Student: A tyrosine on one helix of the target, the ribonuclease VapC from Poribacteria bacterium, meets both chains of this antibody Fv.

The target sequence is: MIVVDCSVLIAGLLPDEVEKQAQLLLEDLQYGKTVAVVPSLFYQEISNALLMAYRRKRINRDVLQQYLDVITILPVTVDTAAATQGSTMKRVCELAEKHGLTTYDASYLELAMRLELLLATLDADLYNVAVEIGVAYPMTTD

The starting antibody is: VH: EVQLVQSGPELKKPGASVKVSCKASGYIFTLYPINWVRQAPGQGLEWMGWISTRTGKPTYADDFKGRFVFSLDTSVSTAYLQISSLKAEDTAVYYCERLRGEPNWGQGTLVTVSS VL: DIQVTQSPSSLSASVGDRVTITCITSTDIENLLNWYQQKPGKVPKLLISGATDLQPGVPSRFSGSGSGTDFTLTISSLQPEDVATYYCLQYFNYRPTFGQGTKVEIK

Co-folded model of the target and the binder:
Amino acid sequence: MIVVDCSVLIAGLLPDEVEKQAQLLLEDLQYGKTVAVVPSLFYQEISNALLMAYRRKRINRDVLQQYLDVITILPVTVDTAAATQGSTMKRVCELAEKHGLTTYDASYLELAMRLELLLATLDADLYNVAVEIGVAYPMTTD
Amino acid sequence: EVQLVQSGPELKKPGASVKVSCKASGYIFTLYPINWVRQAPGQGLEWMGWISTRTGKPTYADDFKGRFVFSLDTSVSTAYLQISSLKAEDTAVYYCERLRGEPNWGQGTLVTVSS
Amino acid sequence: DIQVTQSPSSLSASVGDRVTITCITSTDIENLLNWYQQKPGKVPKLLISGATDLQPGVPSRFSGSGSGTDFTLTISSLQPEDVATYYCLQYFNYRPTFGQGTKVEIK
């Protein structure tokens, strides 16, 4: 079980060959080798990112719908603690301030820390903090 | 409009080879793996394995390691099952199926092996 | 490989009866289990994915439950059109395995 952010799944879906590690992780999720836990904002973030790719003409409407379909079948569990518990909201805000992150990125970090899971991300700032704290998922291809 | 269209029935003698095709349409072929499933007459479903449409890497069930080979031609969105050294017990319907997508099965390909 | 034991192998019930079919796996597969229906002479049809997720267009009398090693398909009120063979499929760790099937008939 891992925490995964939007950047990894977007990189795995798009036909860009640059992000081989993201493609491998997307396959692991699709084929049941691992399952993911995400904050409740995850679905808003990924749907917005795919919509922007469509609006910027990186993908057409049919491709957008097919990418959304893939996301809906992944083995993803939503954690709602940051959206439903004041203490978790405060912890996320403190992490964001301490490490110079958005509260959106810090939600992923807080989740990984609280559940003792690794965090997979391609966001450089979030990745560097995850390494510093010791929760970074290795994005290296074997 | 998603479709998996398989090649027609095959009648073969023991020791021959057969290659079943599964042509996908109506979706991005590389988004979902292709699963191969066997059903012998009057029997249950047997998962044979799957092939990654992104990498071409096959995974075989233990009972299907050997004479069964999965392959792809992504330029025509087609998956293949090749069975070599055919035996009478290979007589079955062979299905392709899009794993973890919308539940789309090919229509099946009957392979009959008789002397 | 992960062993899947499906029970019963067949059953006969009256219209309106509650029917349960079970699949037990040799190892924890979380919720990575599908249920399929195959009517005579037809291709299999996915009913339930992820142990519990009812597919679009599948009647609400079908439900799935369980996680880990014990899984159940329930038909709350058996109908004549539900005569079929039912299969579970575990898909943990790249290596799916079908149950042996359950043939459902009307008395």

How do they fit together?

Tutor: That tyrosine is target Y31, with each chain numbered sequentially, not by an antibody scheme. Heavy-chain P33 and W50 and light-chain Y94 surround it. Nearby are the target's acidic E27 and D28, while CDR-H1 lies against target V63, Q66, Y67, V70 and I73. All structures and effects discussed here are computed predictions, plausible but untested by experiment.

Student: What does light-chain Y to L at position 94 do?

Tutor: Predicted affinity decreases sharply. In CDR-L3, the tyrosine hydrogen-bonds to target D28 and rests against D28, Y31 and K33. With leucine, the antibody cannot be placed reliably, perhaps because both ring and hydroxyl are gone. The starting antibody remains the parent sequence, the best so far.

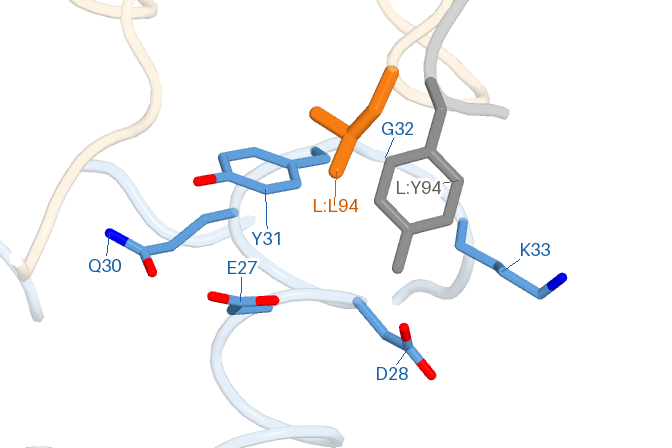
Light-chain Y to L at position 94, overlaid on the parent's pose near target D28 and Y31, with the old side chain gray, the new orange and the target blue. These views use one predicted model apiece and draw its polar contacts as dashes; the text follows the consensus of the predictions, so the two can differ.

Student: And heavy-chain L to I at position 99?

Tutor: This is predicted to destabilize the complex, and is dropped. The CDR-H3 leucine has no persistent contact, whereas isoleucine reaches target Y31. However, light-chain Y94 loses its backbone hydrogen bond to that residue and light-chain E30 leaves target V35, which may outweigh the gain.

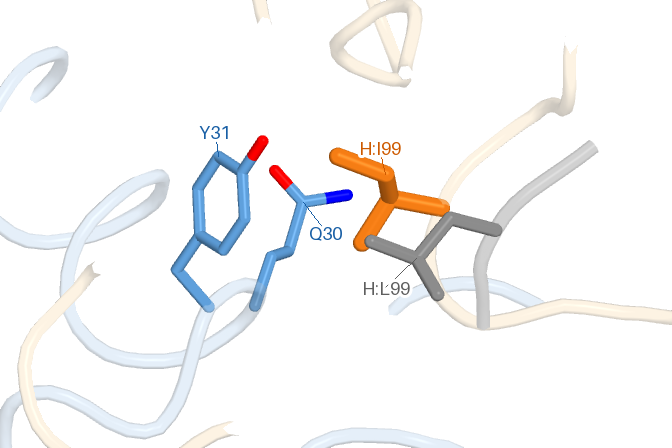
Heavy-chain L to I at position 99, beside target Q30 and Y31.

Student: What about heavy-chain Y to L at position 27, S to H at 52 and T to G at 55?

Tutor: Predicted affinity decreases greatly. In the parent sequence, heavy-chain S52 hydrogen-bonds to target E27, while the other two only graze the target. No dependable arrangement emerges for this design, so the cause is unclear.

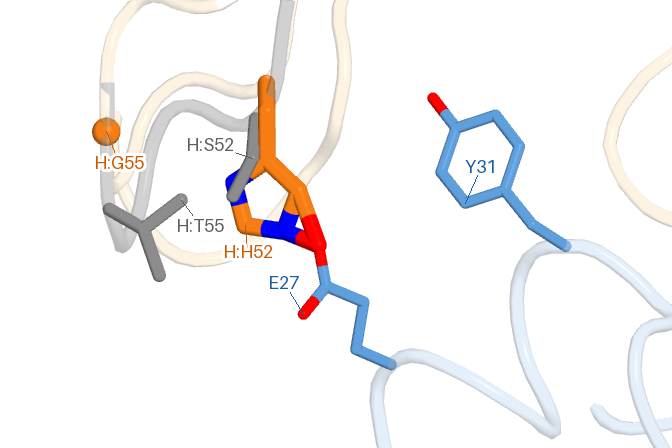
Heavy-chain S to H at position 52 and T to G at 55, near target E27 and Y31.

Student: How does heavy-chain P to I at position 33 fare?

Tutor: Predicted affinity is essentially unchanged, so the parent sequence stays. Isoleucine keeps proline's contact with target Y31, adds a backbone hydrogen bond to it and reaches target E27. Losses seem to offset this: heavy-chain W50 leaves target Y31, and two light-chain backbone hydrogen bonds disappear.

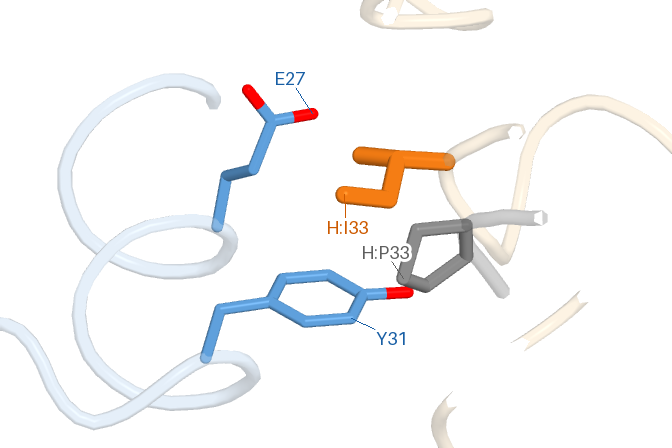
Heavy-chain P to I at position 33, beside target E27 and Y31.

Student: Suppose we combine heavy-chain P to G at position 33 and R to P at 100 with light-chain N to W at 31 and F to Y at 92?

Tutor: That is predicted to stabilize the complex, and becomes the parent sequence. Heavy-chain G33 forms a backbone hydrogen bond to target Y31. Heavy-chain P100 gives up arginine's hydrogen bonds to the backbone of target Q30 and I73, but rests on both and on Y31.

In CDR-L1, tryptophan covers target M1, V35, P75 and T77, a largely nonpolar patch that asparagine leaves unused. Light-chain Y92 stays peripheral, and heavy-chain R54 gains a salt bridge to target E27. Extra buried surface plausibly helps, though no substitution can be credited alone.

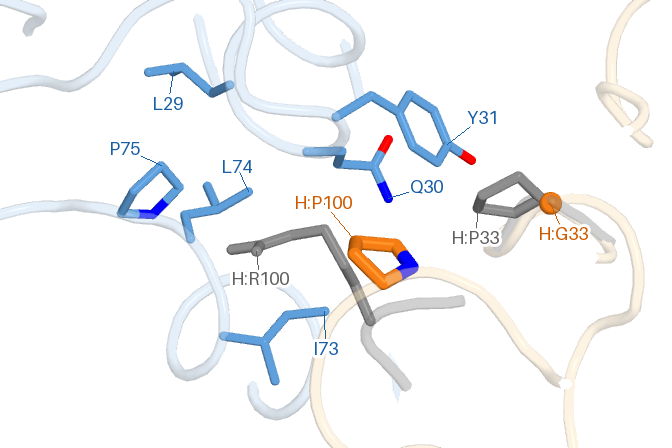
Heavy-chain R to P at position 100 and P to G at 33, near target Q30, Y31 and I73.

Student: What follows from heavy-chain T to R at position 55 and L to I at 99, plus light-chain P to F at 96?

Tutor: Predicted affinity increases, and all three enter the parent sequence. Where threonine has no lasting contact, arginine adds a second salt bridge to target E27. Isoleucine touches target Y31, as leucine does by now, and phenylalanine newly brushes it. The same isoleucine is unfavorable alone in the starting antibody, so either context matters or its companions compensate.

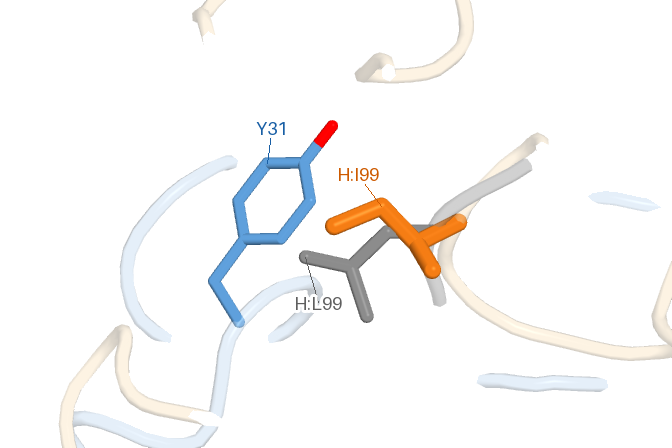
Heavy-chain L to I at position 99, beside target Y31.

Student: What of heavy-chain I to T at position 28 and L to F at 31, with light-chain Y to F at 91 and Y to S at 94?

Tutor: These are predicted to destabilize the complex severely. Heavy-chain T28 hydrogen-bonds to target Q66 but loses isoleucine's contact with V63, and heavy-chain F31 loses target V70. Light-chain S94 no longer engages target D28 or K33, while light-chain position 91 stays marginal. Reduced packing on both chains is a likely cause.

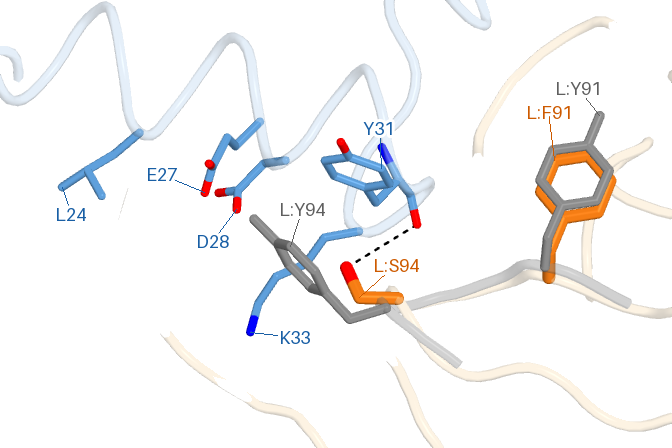
Light-chain Y to S at position 94 and Y to F at 91, near target D28, Y31 and K33.

Student: And heavy-chain I to Y at position 28 and G to L at 33, with light-chain E to L at 30?

Tutor: There is a large decrease in predicted affinity. The original residues contact target V63 and Q66, Y31, and V35, respectively. Bulkier replacements might crowd the interface, but the modelled complex is too uncertain to tell.

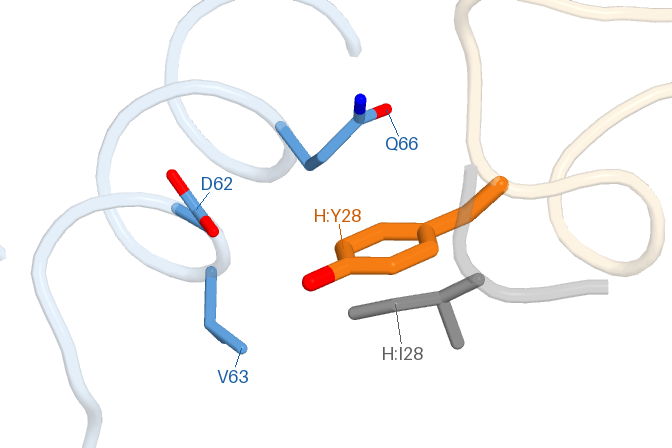
Heavy-chain I to Y at position 28, near target D62, V63 and Q66.

Student: How about heavy-chain Y to S at position 32 and G to Y at 33, with light-chain Y to N at 94?

Tutor: Predicted affinity again decreases steeply. The design removes rings that lie against target V70 and Y31, and puts another where glycine approaches Y31. It has no trustworthy placement, so its new contacts are unknown.

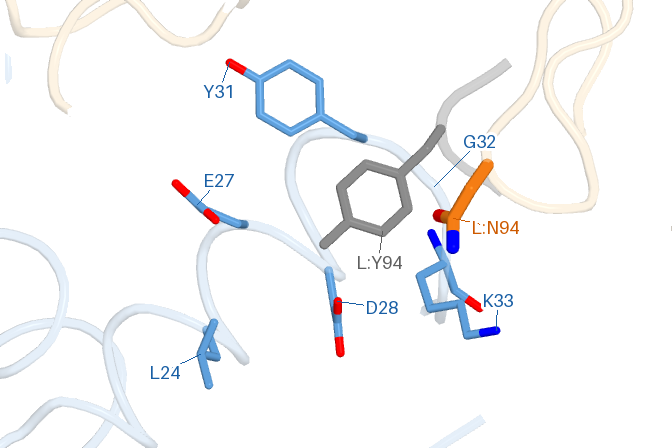
Light-chain Y to N at position 94, overlaid on the parent's pose near target D28 and Y31.

Student: What happens with heavy-chain R to T at position 55 and I to Y at 99, plus light-chain Y to F at 92 and Y to K at 94?

Tutor: The set is predicted to destabilize the complex. Heavy-chain T55 loses the salt bridge to target E27, although heavy-chain Y99 adds a backbone hydrogen bond to target Y31. Light-chain F92 remains peripheral. Light-chain K94 keeps much of tyrosine's packing and pairs with target E27 and D28, which may limit the damage.

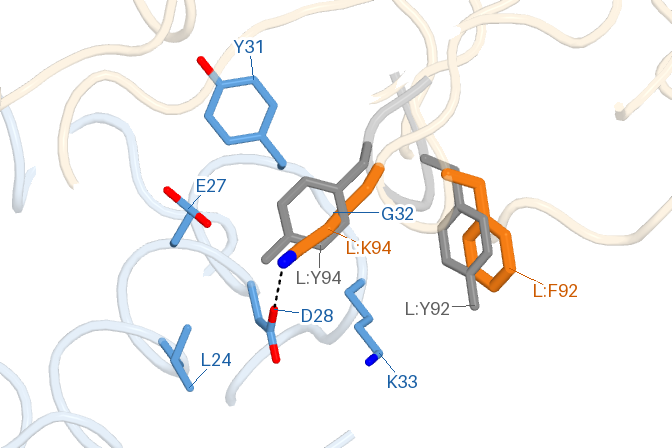
Light-chain Y to K at position 94 and Y to F at 92, near target E27, D28 and Y31.

Student: And heavy-chain I to V at position 99 and P to V at 100, with light-chain N to R at 93?

Tutor: Predicted affinity decreases greatly. Heavy-chain V99 and light-chain R93 preserve their predecessors' contacts, but heavy-chain V100 loses target Y31 and only skims Q30 and I73. Heavy-chain R54 also loses its salt bridge. Proline's rigid ring may fit this spot better than valine.

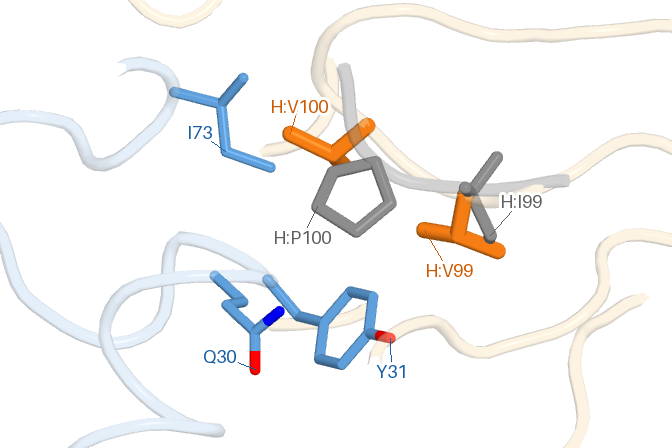
Heavy-chain P to V at position 100 and I to V at 99, near target Q30, Y31 and I73.

Student: What if the light chain takes E to A at position 30, W to N at 31, N to Y at 93 and Y to I at 94?

Tutor: Strong destabilization of the complex is predicted. CDR-L1 lets go of the patch around target V35 and P75. Light-chain Y93 lacks the backbone hydrogen bond to target G32, and light-chain I94 retains only packing against target Y31. Much of the light-chain interface is gone.

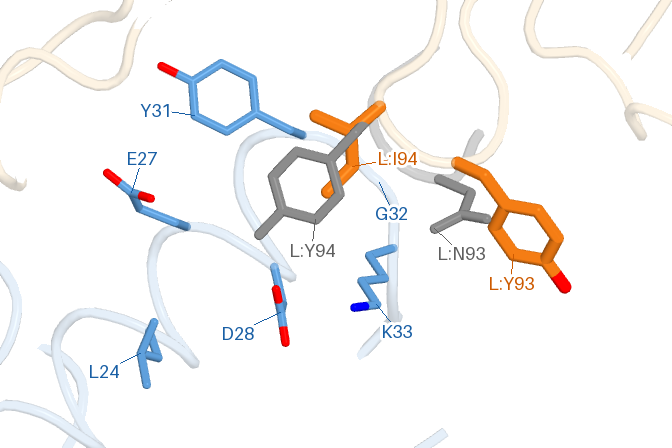
Light-chain Y to I at position 94 and N to Y at 93, near target D28, Y31 and G32.

Student: How do heavy-chain L to F at position 31, Y to N at 32 and G to A at 33 fare?

Tutor: They bring a steep decrease in predicted affinity. This CDR-H1 stretch normally hydrogen-bonds through its backbone to target Q30 and Y31 and covers V70. Rewriting it may disturb that fit, but there is no reliable structure to show how.

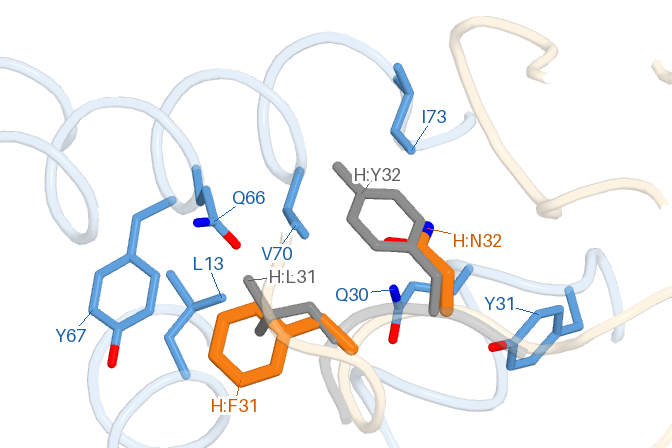
Heavy-chain L to F at position 31 and Y to N at 32, near target Q30, Y67 and V70.

Student: What about heavy-chain E to G at position 102?

Tutor: Predicted affinity increases, making this the parent sequence. Neither residue has a lasting target contact, though heavy-chain Y32 regains target I73. Direct contacts don't explain the result; removing a charge or freeing the backbone may let CDR-H3 settle differently.

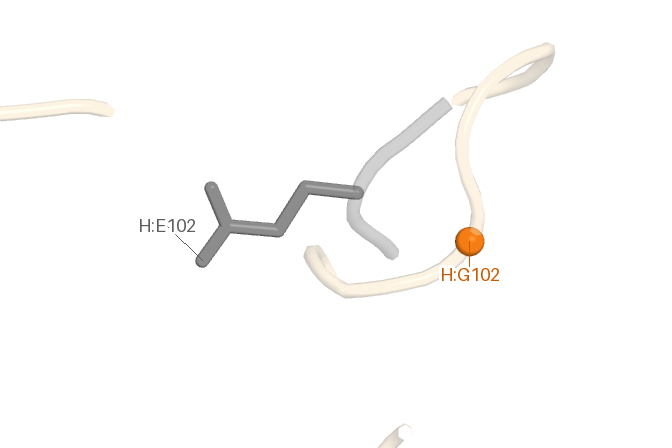
Heavy-chain E to G at position 102, with no target residue close enough to draw.

Student: And heavy-chain L to T at position 31, W to V at 50 and R to L at 54?

Tutor: These are predicted to destabilize the complex greatly. Threonine keeps the backbone hydrogen bond to target Q30 but loses Y67 and V70. Valine still touches target Y31, while the new leucine meets target Q23 and E27 without arginine's salt bridge. Lost nonpolar contact and charge pairing probably both matter.

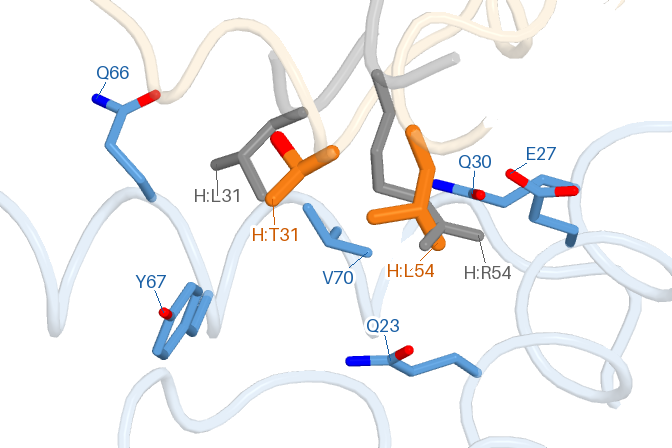
Heavy-chain L to T at position 31 and R to L at 54, near target E27, Y67 and V70.

Student: What comes of heavy-chain Y to E at position 27, S to K at 52 and R to K at 54, with light-chain Y to T at 94?

Tutor: Predicted affinity decreases sharply. Heavy-chain K52 gains a salt bridge to target E27, but heavy-chain K54 loses one. The new glutamate sits near target D62, where like charges may repel, and light-chain T94 loses the hydrogen bonds to target D28.

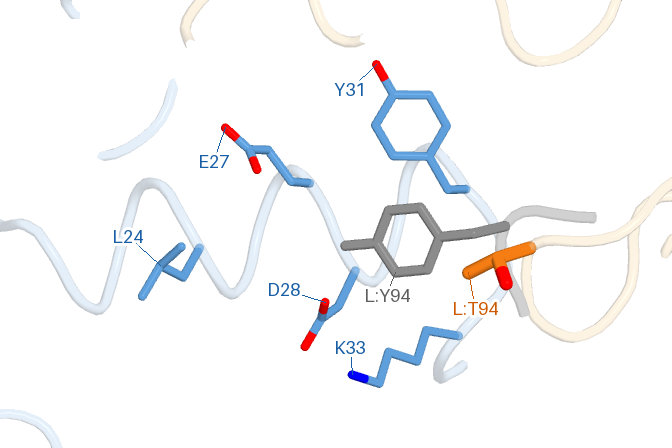
Light-chain Y to T at position 94, near target D28, Y31 and K33.

Student: And heavy-chain Y to H at position 27 and P to N at 100, with light-chain Y to P at 91 and Y to G at 94?

Tutor: The prediction is a much less stable complex. Histidine and the new proline, like the tyrosines they replace, hardly meet the target. Heavy-chain N100 keeps only target I73, and light-chain G94 only its backbone hydrogen bond to target Y31. Stripping the packing from around that tyrosine likely contributes.

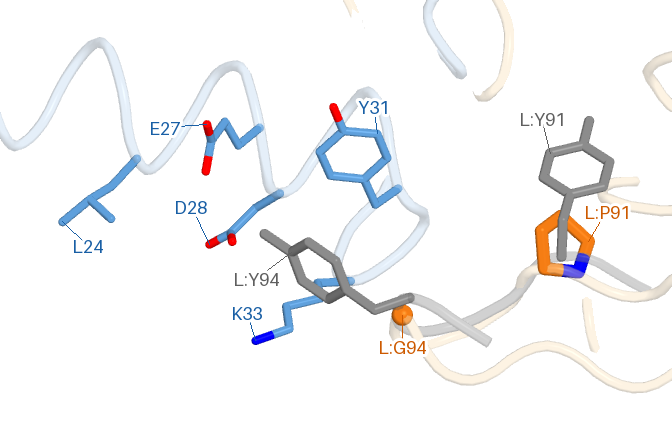
Light-chain Y to G at position 94 and Y to P at 91, near target D28, Y31 and K33.

Student: Which design is best overall?

Tutor: The one carrying heavy-chain G33, R55, I99, P100 and G102 with light-chain W31, Y92 and F96. Its predicted affinity is far above that of the starting antibody, and its interface is modelled with confidence.

Its sequence is: VH: EVQLVQSGPELKKPGASVKVSCKASGYIFTLYGINWVRQAPGQGLEWMGWISTRRGKPTYADDFKGRFVFSLDTSVSTAYLQISSLKAEDTAVYYCERIPGGPNWGQGTLVTVSS VL: DIQVTQSPSSLSASVGDRVTITCITSTDIEWLLNWYQQKPGKVPKLLISGATDLQPGVPSRFSGSGSGTDFTLTISSLQPEDVATYYCLQYYNYRFTFGQGTKVEIK

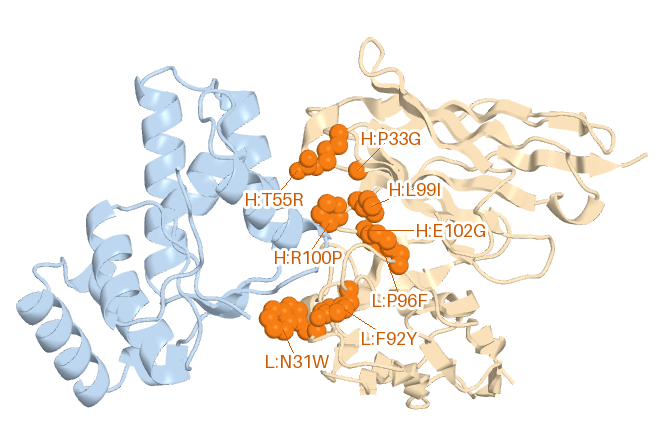
The final complex, with the target pale blue, the antibody pale orange and side chains that differ from the start as orange spheres.

Student: So what does this target want from a binder?

Tutor: The predictions favor enclosing target Y31 with aromatic and nonpolar side chains: heavy-chain W50, I99 and P100 and light-chain Y94, which also hydrogen-bonds to target D28. Small heavy-chain G33 adds a backbone hydrogen bond. They favor arginines at heavy-chain 54 and 55 facing target E27, a broad ring at light-chain 31 over target V35 and P75, and hydrophobic heavy-chain I28, L31 and Y32 along the target's surface from V63 to I73.

They argue against replacing light-chain Y94 or heavy-chain P100, reshaping heavy-chain L31, or putting an acid near target D62. Of those warnings, only the one about light-chain Y94 has support from a lone substitution; the rest are inferred from combinations.